# A minibinder for a Burkholderiaceae cupin

The target is a cupin type-2 domain-containing protein from Burkholderiaceae.

Target sequence: MNREAFTESLTKDGFPEAVVVTREANTEMDVHAHPFEAKALILEGEMHIRIGDSEQAYKVGDVFHLPANKPHSERYGPDGVTYLVGRK

Starting binder: SIYFEQIVEIFKEIFKEVGISEKYGEIMAEDVAFLVKDAKNKKEMFKLMADQMRKFFKSKGKIFDDKLLEEFREKLNKVVSLLEKLLKEQQ

Predicted structure:
Amino acid sequence: MNREAFTESLTKDGFPEAVVVTREANTEMDVHAHPFEAKALILEGEMHIRIGDSEQAYKVGDVFHLPANKPHSERYGPDGVTYLVGRK
Amino acid sequence: SIYFEQIVEIFKEIFKEVGISEKYGEIMAEDVAFLVKDAKNKKEMFKLMADQMRKFFKSKGKIFDDKLLEEFREKLNKVVSLLEKLLKEQQ
């Protein structure tokens, strides 16, 4: 998905203005949850998100969508990750 | 934002002192900044932040009790002041 189409999808889904996030290479975050729903487009690098026993990789152009308060862990690739995220 | 970066650094300092990886400092700043968007005053901002810290410490097998809260009160009050500036910047 390109950035323009993604931004339009955020508006349609009621997200406020998205922000850019960068995470360091080869860093891992243990199971945690956020108070917000997140919808994000990968701009650079990659990240892996694990929910329970399922792990999914997200690369440039991929979109991840996490409900509020969903327990998950994440790790970032050898070049880190940069993503554009809406939070509501 | 310079305010967001300062908030991150304060959480990193607190986490380092209590034996939690400072990598979670940015995560806490993001969560707290989200939670306080609709807070009506500094007292409510502080409460929302403290509640989130208690939840996070519990997830790490630690207790964010009143003693720790008082130990870090000055730093946490500074976070609240920076959060106010951050929210004004976004308007």

Every structure and outcome here is a computed prediction, and none rests on a binding measurement.

## Around the target's H34 and P35

The first mutant, D31T in binder helix 2, is far inferior to the starting design by the score. The aspartate hydrogen-bonds to target H34 and lies against both H34 and P35. Threonine keeps only the P35 contact, and binder I27 also comes away from H34. A carboxylate is a good partner for a histidine ring, and the short, branched threonine probably cannot reach it in the same way.

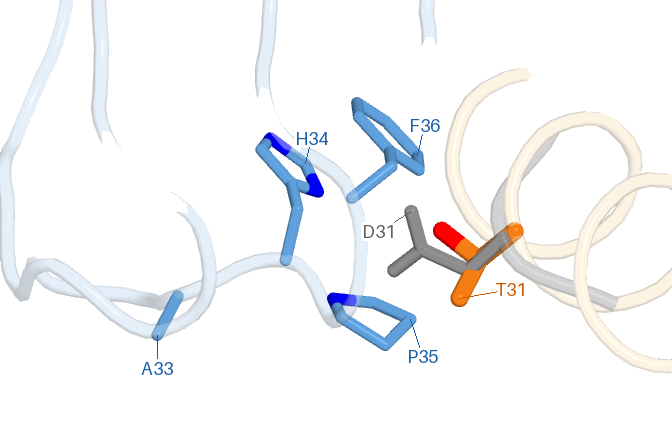
D31T beside target A33, H34, P35 and F36, with the old side chain gray, the new one orange and target residues blue, as in all the close-ups. Each close-up shows one of several predicted models, with close polar atoms joined by dashes; the description keeps to bonds found in a majority of the models.

Q52V, in helix 3, also scores far below the parent, which is still the starting design. The glutamine only grazes target P35, and valine makes no lasting contact. Binder I27 meanwhile shifts from target H34 to H32. So light a contact hardly explains the loss, though valine's poor fit to helices may contribute.

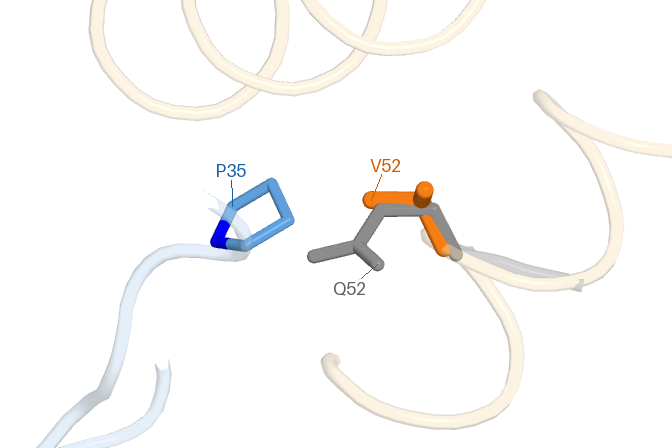
Q52V with target P35.

## The target's M29 to H32 stretch and the binder helices

Y24F is superior by the score and becomes the parent. The tyrosine, in helix 2, rests on target M29 and hydrogen-bonds to the backbone of D30. Phenylalanine gives up that bond but lies across M29, D30 and H32. Binder K60 gains a hydrogen bond to the target's V31 backbone, while binder K23 trades its bond to the E28 backbone for contact with T27. Losing the hydroxyl seems to let the ring settle over a broader patch.

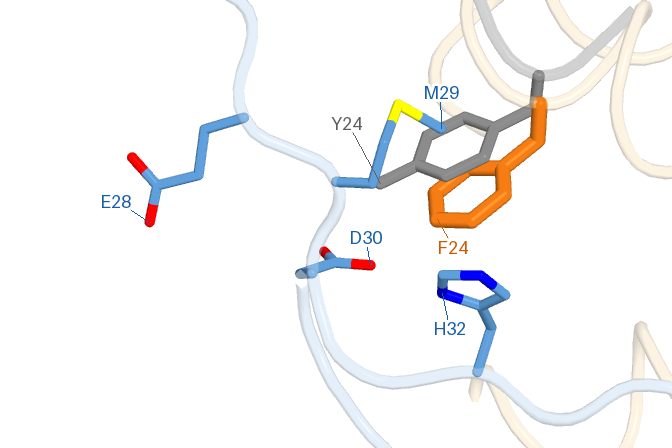
Y24F with target E28, M29, D30 and H32.

M28I scores level with the new parent and is not kept. Neither side chain at this helix 2 position holds a contact with the target, so exchanging one hydrophobic residue for another leaves the interface much as it was.

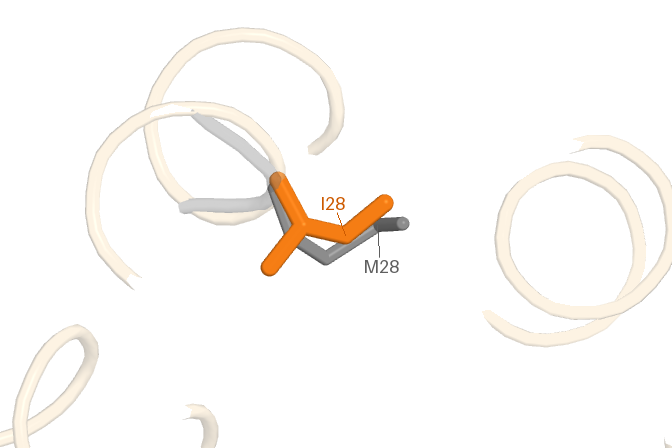
M28I, with no target residue near enough to draw.

With D51L, in helix 3, the score is again essentially unchanged, and the parent stays. Neither aspartate nor leucine engages the target. Binder K55, one turn along, picks up a hydrogen bond to target N69, but this brings no net advantage.

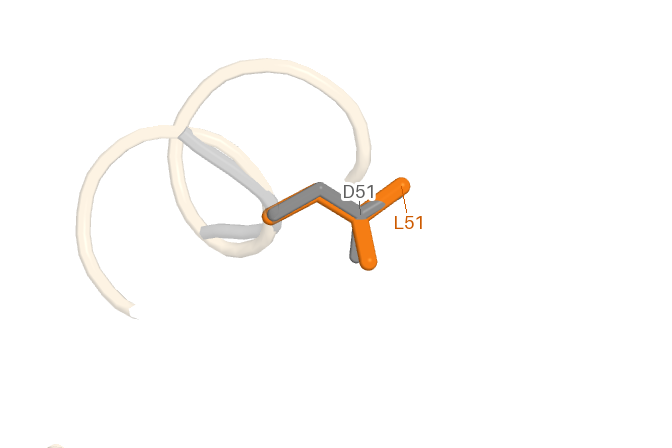
D51L, with no target residue within drawing range.

V36T + K55V is greatly inferior by the score. Neither position, in helices 2 and 3 respectively, has a persistent target contact before or after, so the contacts offer no explanation. The cost may be internal to the binder, since one replacement adds a hydroxyl to a hydrophobic site and the other puts a beta-branched residue in a helix. Their shares cannot be separated.

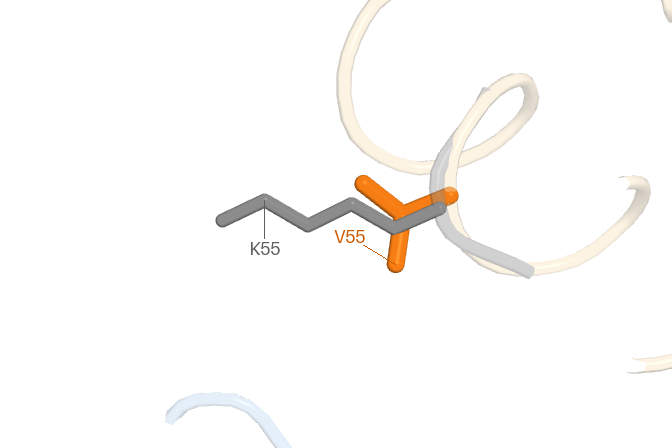
The K55V replacement, with no target residue close enough to show.

## Facing the target's R23, R87 and P35

E26D + F34V, both in helix 2, falls far below the parent. Binder E26 forms a salt bridge with target R23, which the shorter aspartate only brushes. Binder F34 covers target P35, F36, R87 and K88, whereas valine reaches just F36 and R87. Binder I27 and Q52 gain contacts with target M29 and P35 without making up the difference. Either shortening could be responsible.

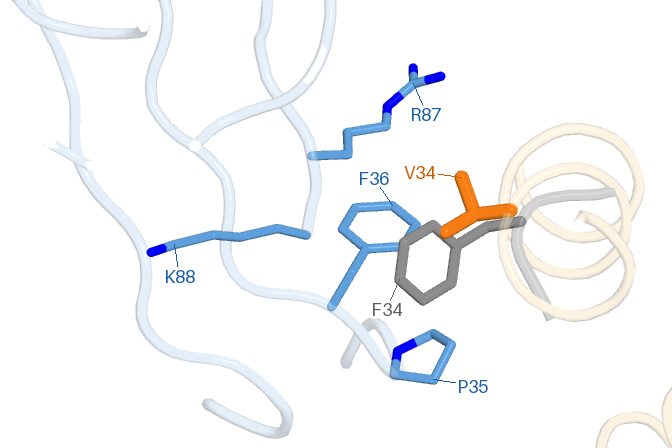
The F34V replacement with target P35, F36, R87 and K88.

E30L is inferior by the score. This helix 2 glutamate makes salt bridges to both R23 and R87 of the target. Leucine lies against F36 and R87 but cannot answer their neighbourhood's positive charge, and binder F34 loses its own contact with R87. Although binder I27 now reaches target M29 and H32, the added packing appears to be a poor exchange for an acid between two arginines.

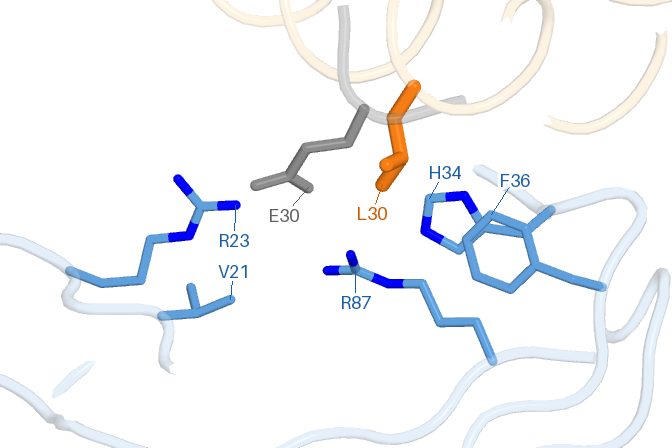
E30L among target V21, R23, H34, F36 and R87.

L35Y scores much worse than the parent. The leucine, also in helix 2, sits against target P35, while tyrosine makes only glancing contact. A proline ring offers a small nonpolar surface, and the longer, stiffer aromatic side chain presumably cannot meet it as snugly.

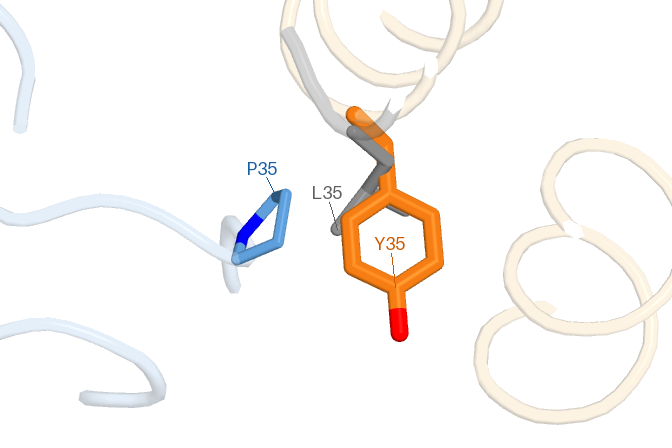
L35Y next to target P35.

E30L + D31E is markedly inferior by the score. The prediction no longer places the binder with confidence, so no new contacts can be read. In the parent, these acids engage target R23, R87 and H34. Since E30L alone costs less, lengthening binder D31 probably adds to the damage even though the charge is retained, at least in this combination.

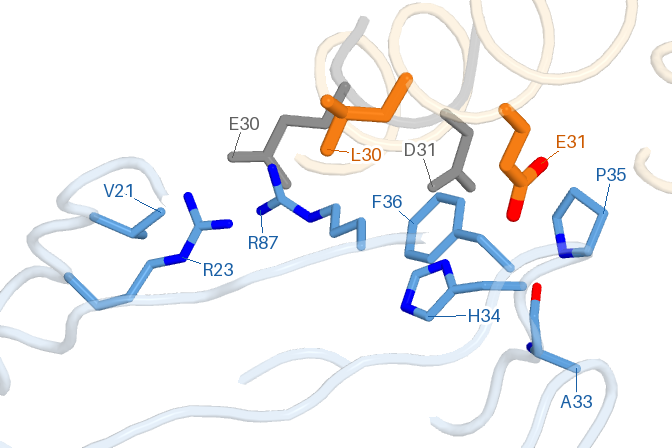
E30L + D31E with target V21, R23, A33, H34, P35, F36 and R87.

## Around the target's D30 and R23

F24Q + F34W scores on a par with the parent and is not carried forward. Glutamine gives up the ring's packing on target M29, D30 and H32 for a hydrogen bond to the D30 backbone. Tryptophan covers the same target residues as binder F34, while binder I27 gains M29 and H32, and binder K55 bonds to target N69. There seems to be room for a larger aromatic at position 34, though a gain at one site could mask a loss at the other.

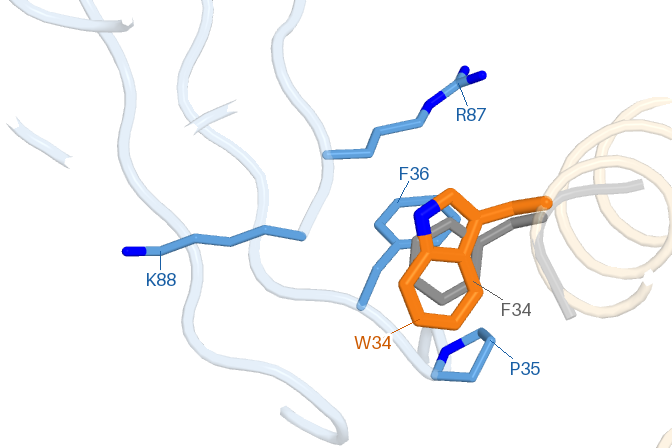
The F34W replacement with target P35, F36, R87 and K88.

K60Y, in helix 3, is inferior by a wide margin. The lysine forms a salt bridge with target D30 and a hydrogen bond to the backbone of V31. Tyrosine merely leans on D30, and a new contact between binder Q52 and target P35 does not compensate. This spot probably needs the flexible reach and positive tip that let lysine serve both partners.

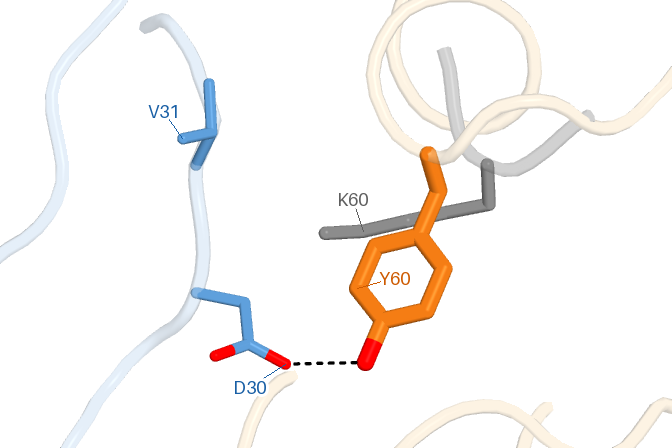
K60Y with target D30 and V31.

E26P makes no appreciable difference to the score, and the parent is retained. Proline loses the salt bridge to target R23 and only skims that residue. Its ring may be tolerated because the position lies early in helix 2. The bridge thus looks dispensable, which points to F34V as the likelier source of the loss in E26D + F34V, without proving it.

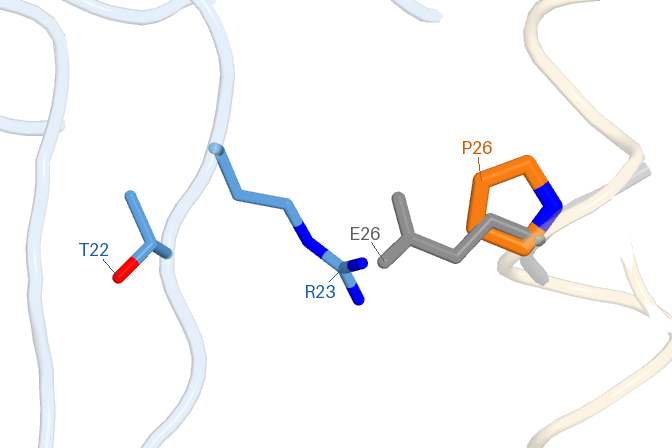
E26P with target T22 and R23.

F24A + E26A is inferior to the parent by the score. Alanine at binder position 24 loses the contacts with target M29, D30 and H32, and alanine at 26 hardly reaches R23. Binder I27 picks up M29 and H32, but binder K23 leaves target T27. Given that E26P sheds the same salt bridge without cost, the vacated space at 24 is the more plausible cause.

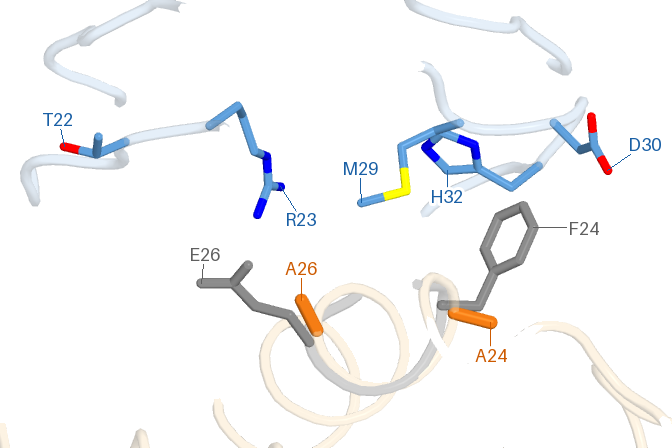
F24A + E26A with target T22, R23, M29, D30 and H32.

F24L + I27V is superior by the score, and both replacements pass into the new parent. Leucine keeps the phenylalanine's contacts with target M29, D30 and H32. At binder position 27, where isoleucine touched only target H34 in the previous parent, valine meets M29, H32 and H34. Binder E26 also gains target M29 and binder K55 bonds to N69, while binder K23 loses T27. The smaller pair may let helix 2 seat more closely, but neither replacement can be credited alone.

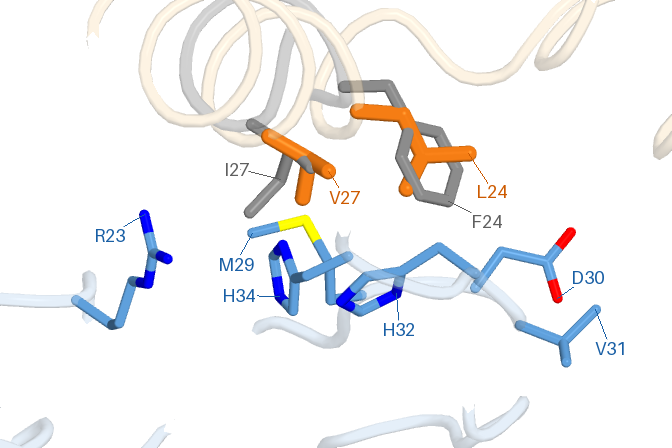
F24L + I27V with target R23, M29, D30, V31, H32 and H34.

## Binder helix 3 and the loop after it

K62L leaves the score about where it was and is not adopted. The position lies in the loop following helix 3, and neither lysine nor leucine keeps any contact with the target. Unlike binder K60, this lysine has no partner across the interface to lose.

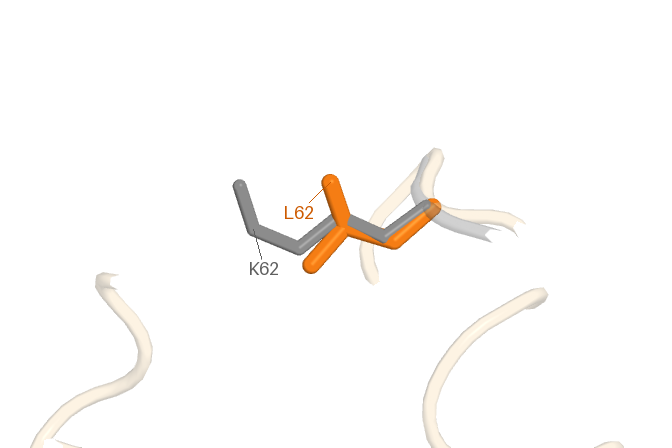
K62L, with no target residue near enough to appear.

K55V + S59A, both in helix 3, is far inferior by the score. Valine exchanges the lysine's hydrogen bond to target N69 for packing on A33. Alanine grazes target V31 and H32, where serine had no regular contact. Binder D31, Q52 and F56 gain contacts, but binder V27 leaves target H34, binder E30 loses its bridge to R87, and binder K60 loses its bond to V31. The interface seems to shift at the expense of its polar anchors. Both mutants containing K55V fare badly, although neither isolates it.

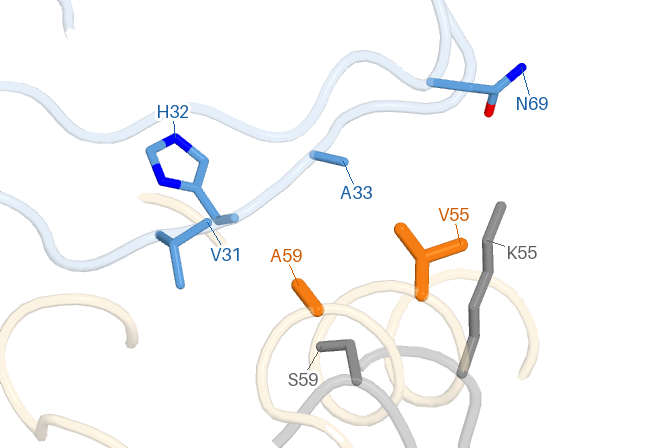
K55V + S59A with target V31, H32, A33 and N69.

## The resulting complex

The best design overall is the F24L + I27V mutant, which differs from the starting binder by Y24L + I27V. It is superior to the start by the score, and its interface is predicted with confidence.

Final binder: SIYFEQIVEIFKEIFKEVGISEKLGEVMAEDVAFLVKDAKNKKEMFKLMADQMRKFFKSKGKIFDDKLLEEFREKLNKVVSLLEKLLKEQQ

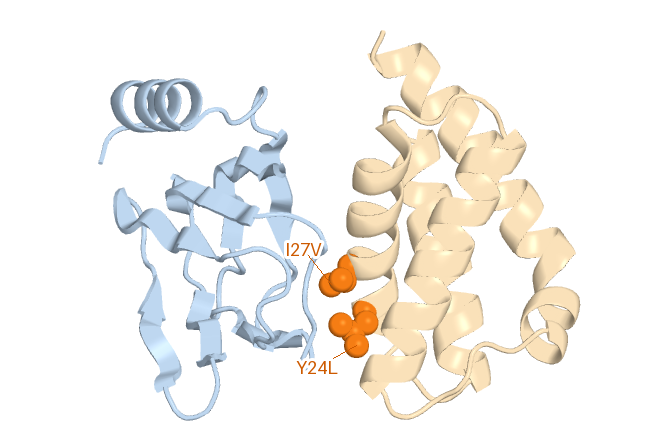
The whole final complex, with the target pale blue, the binder pale orange and the side chains that differ from the start as orange spheres.

## What the target asks of a binder

The predictions favor a helix 2 that carries two acids between hydrophobic patches. Binder E30 pairs with target R23 and R87, and binder D31 hydrogen-bonds to target H34. On one side, moderately sized nonpolar residues at binder positions 24 and 27, best as leucine with valine, cover target M29, H32 and H34. On the other, a large aromatic at binder position 34 spans target P35, F36, R87 and K88, and binder L35 fits against P35. From helix 3, binder K60 supplies a positive charge for target D30 and a bond to the V31 backbone.

The predictions argue against removing or resizing those two acids, and against tyrosine at binder positions 35 or 60. More tentatively, they disfavor cutting 24 down to alanine or 34 to valine. Binder Q52 and K55 are best kept, since every mutant with valine at either position scores poorly, whereas positions 26, 28, 51 and 62 tolerate the single replacements tried. Extra packing is not expected to strengthen binding when it costs the polar pairings of binder E30, D31 or K60.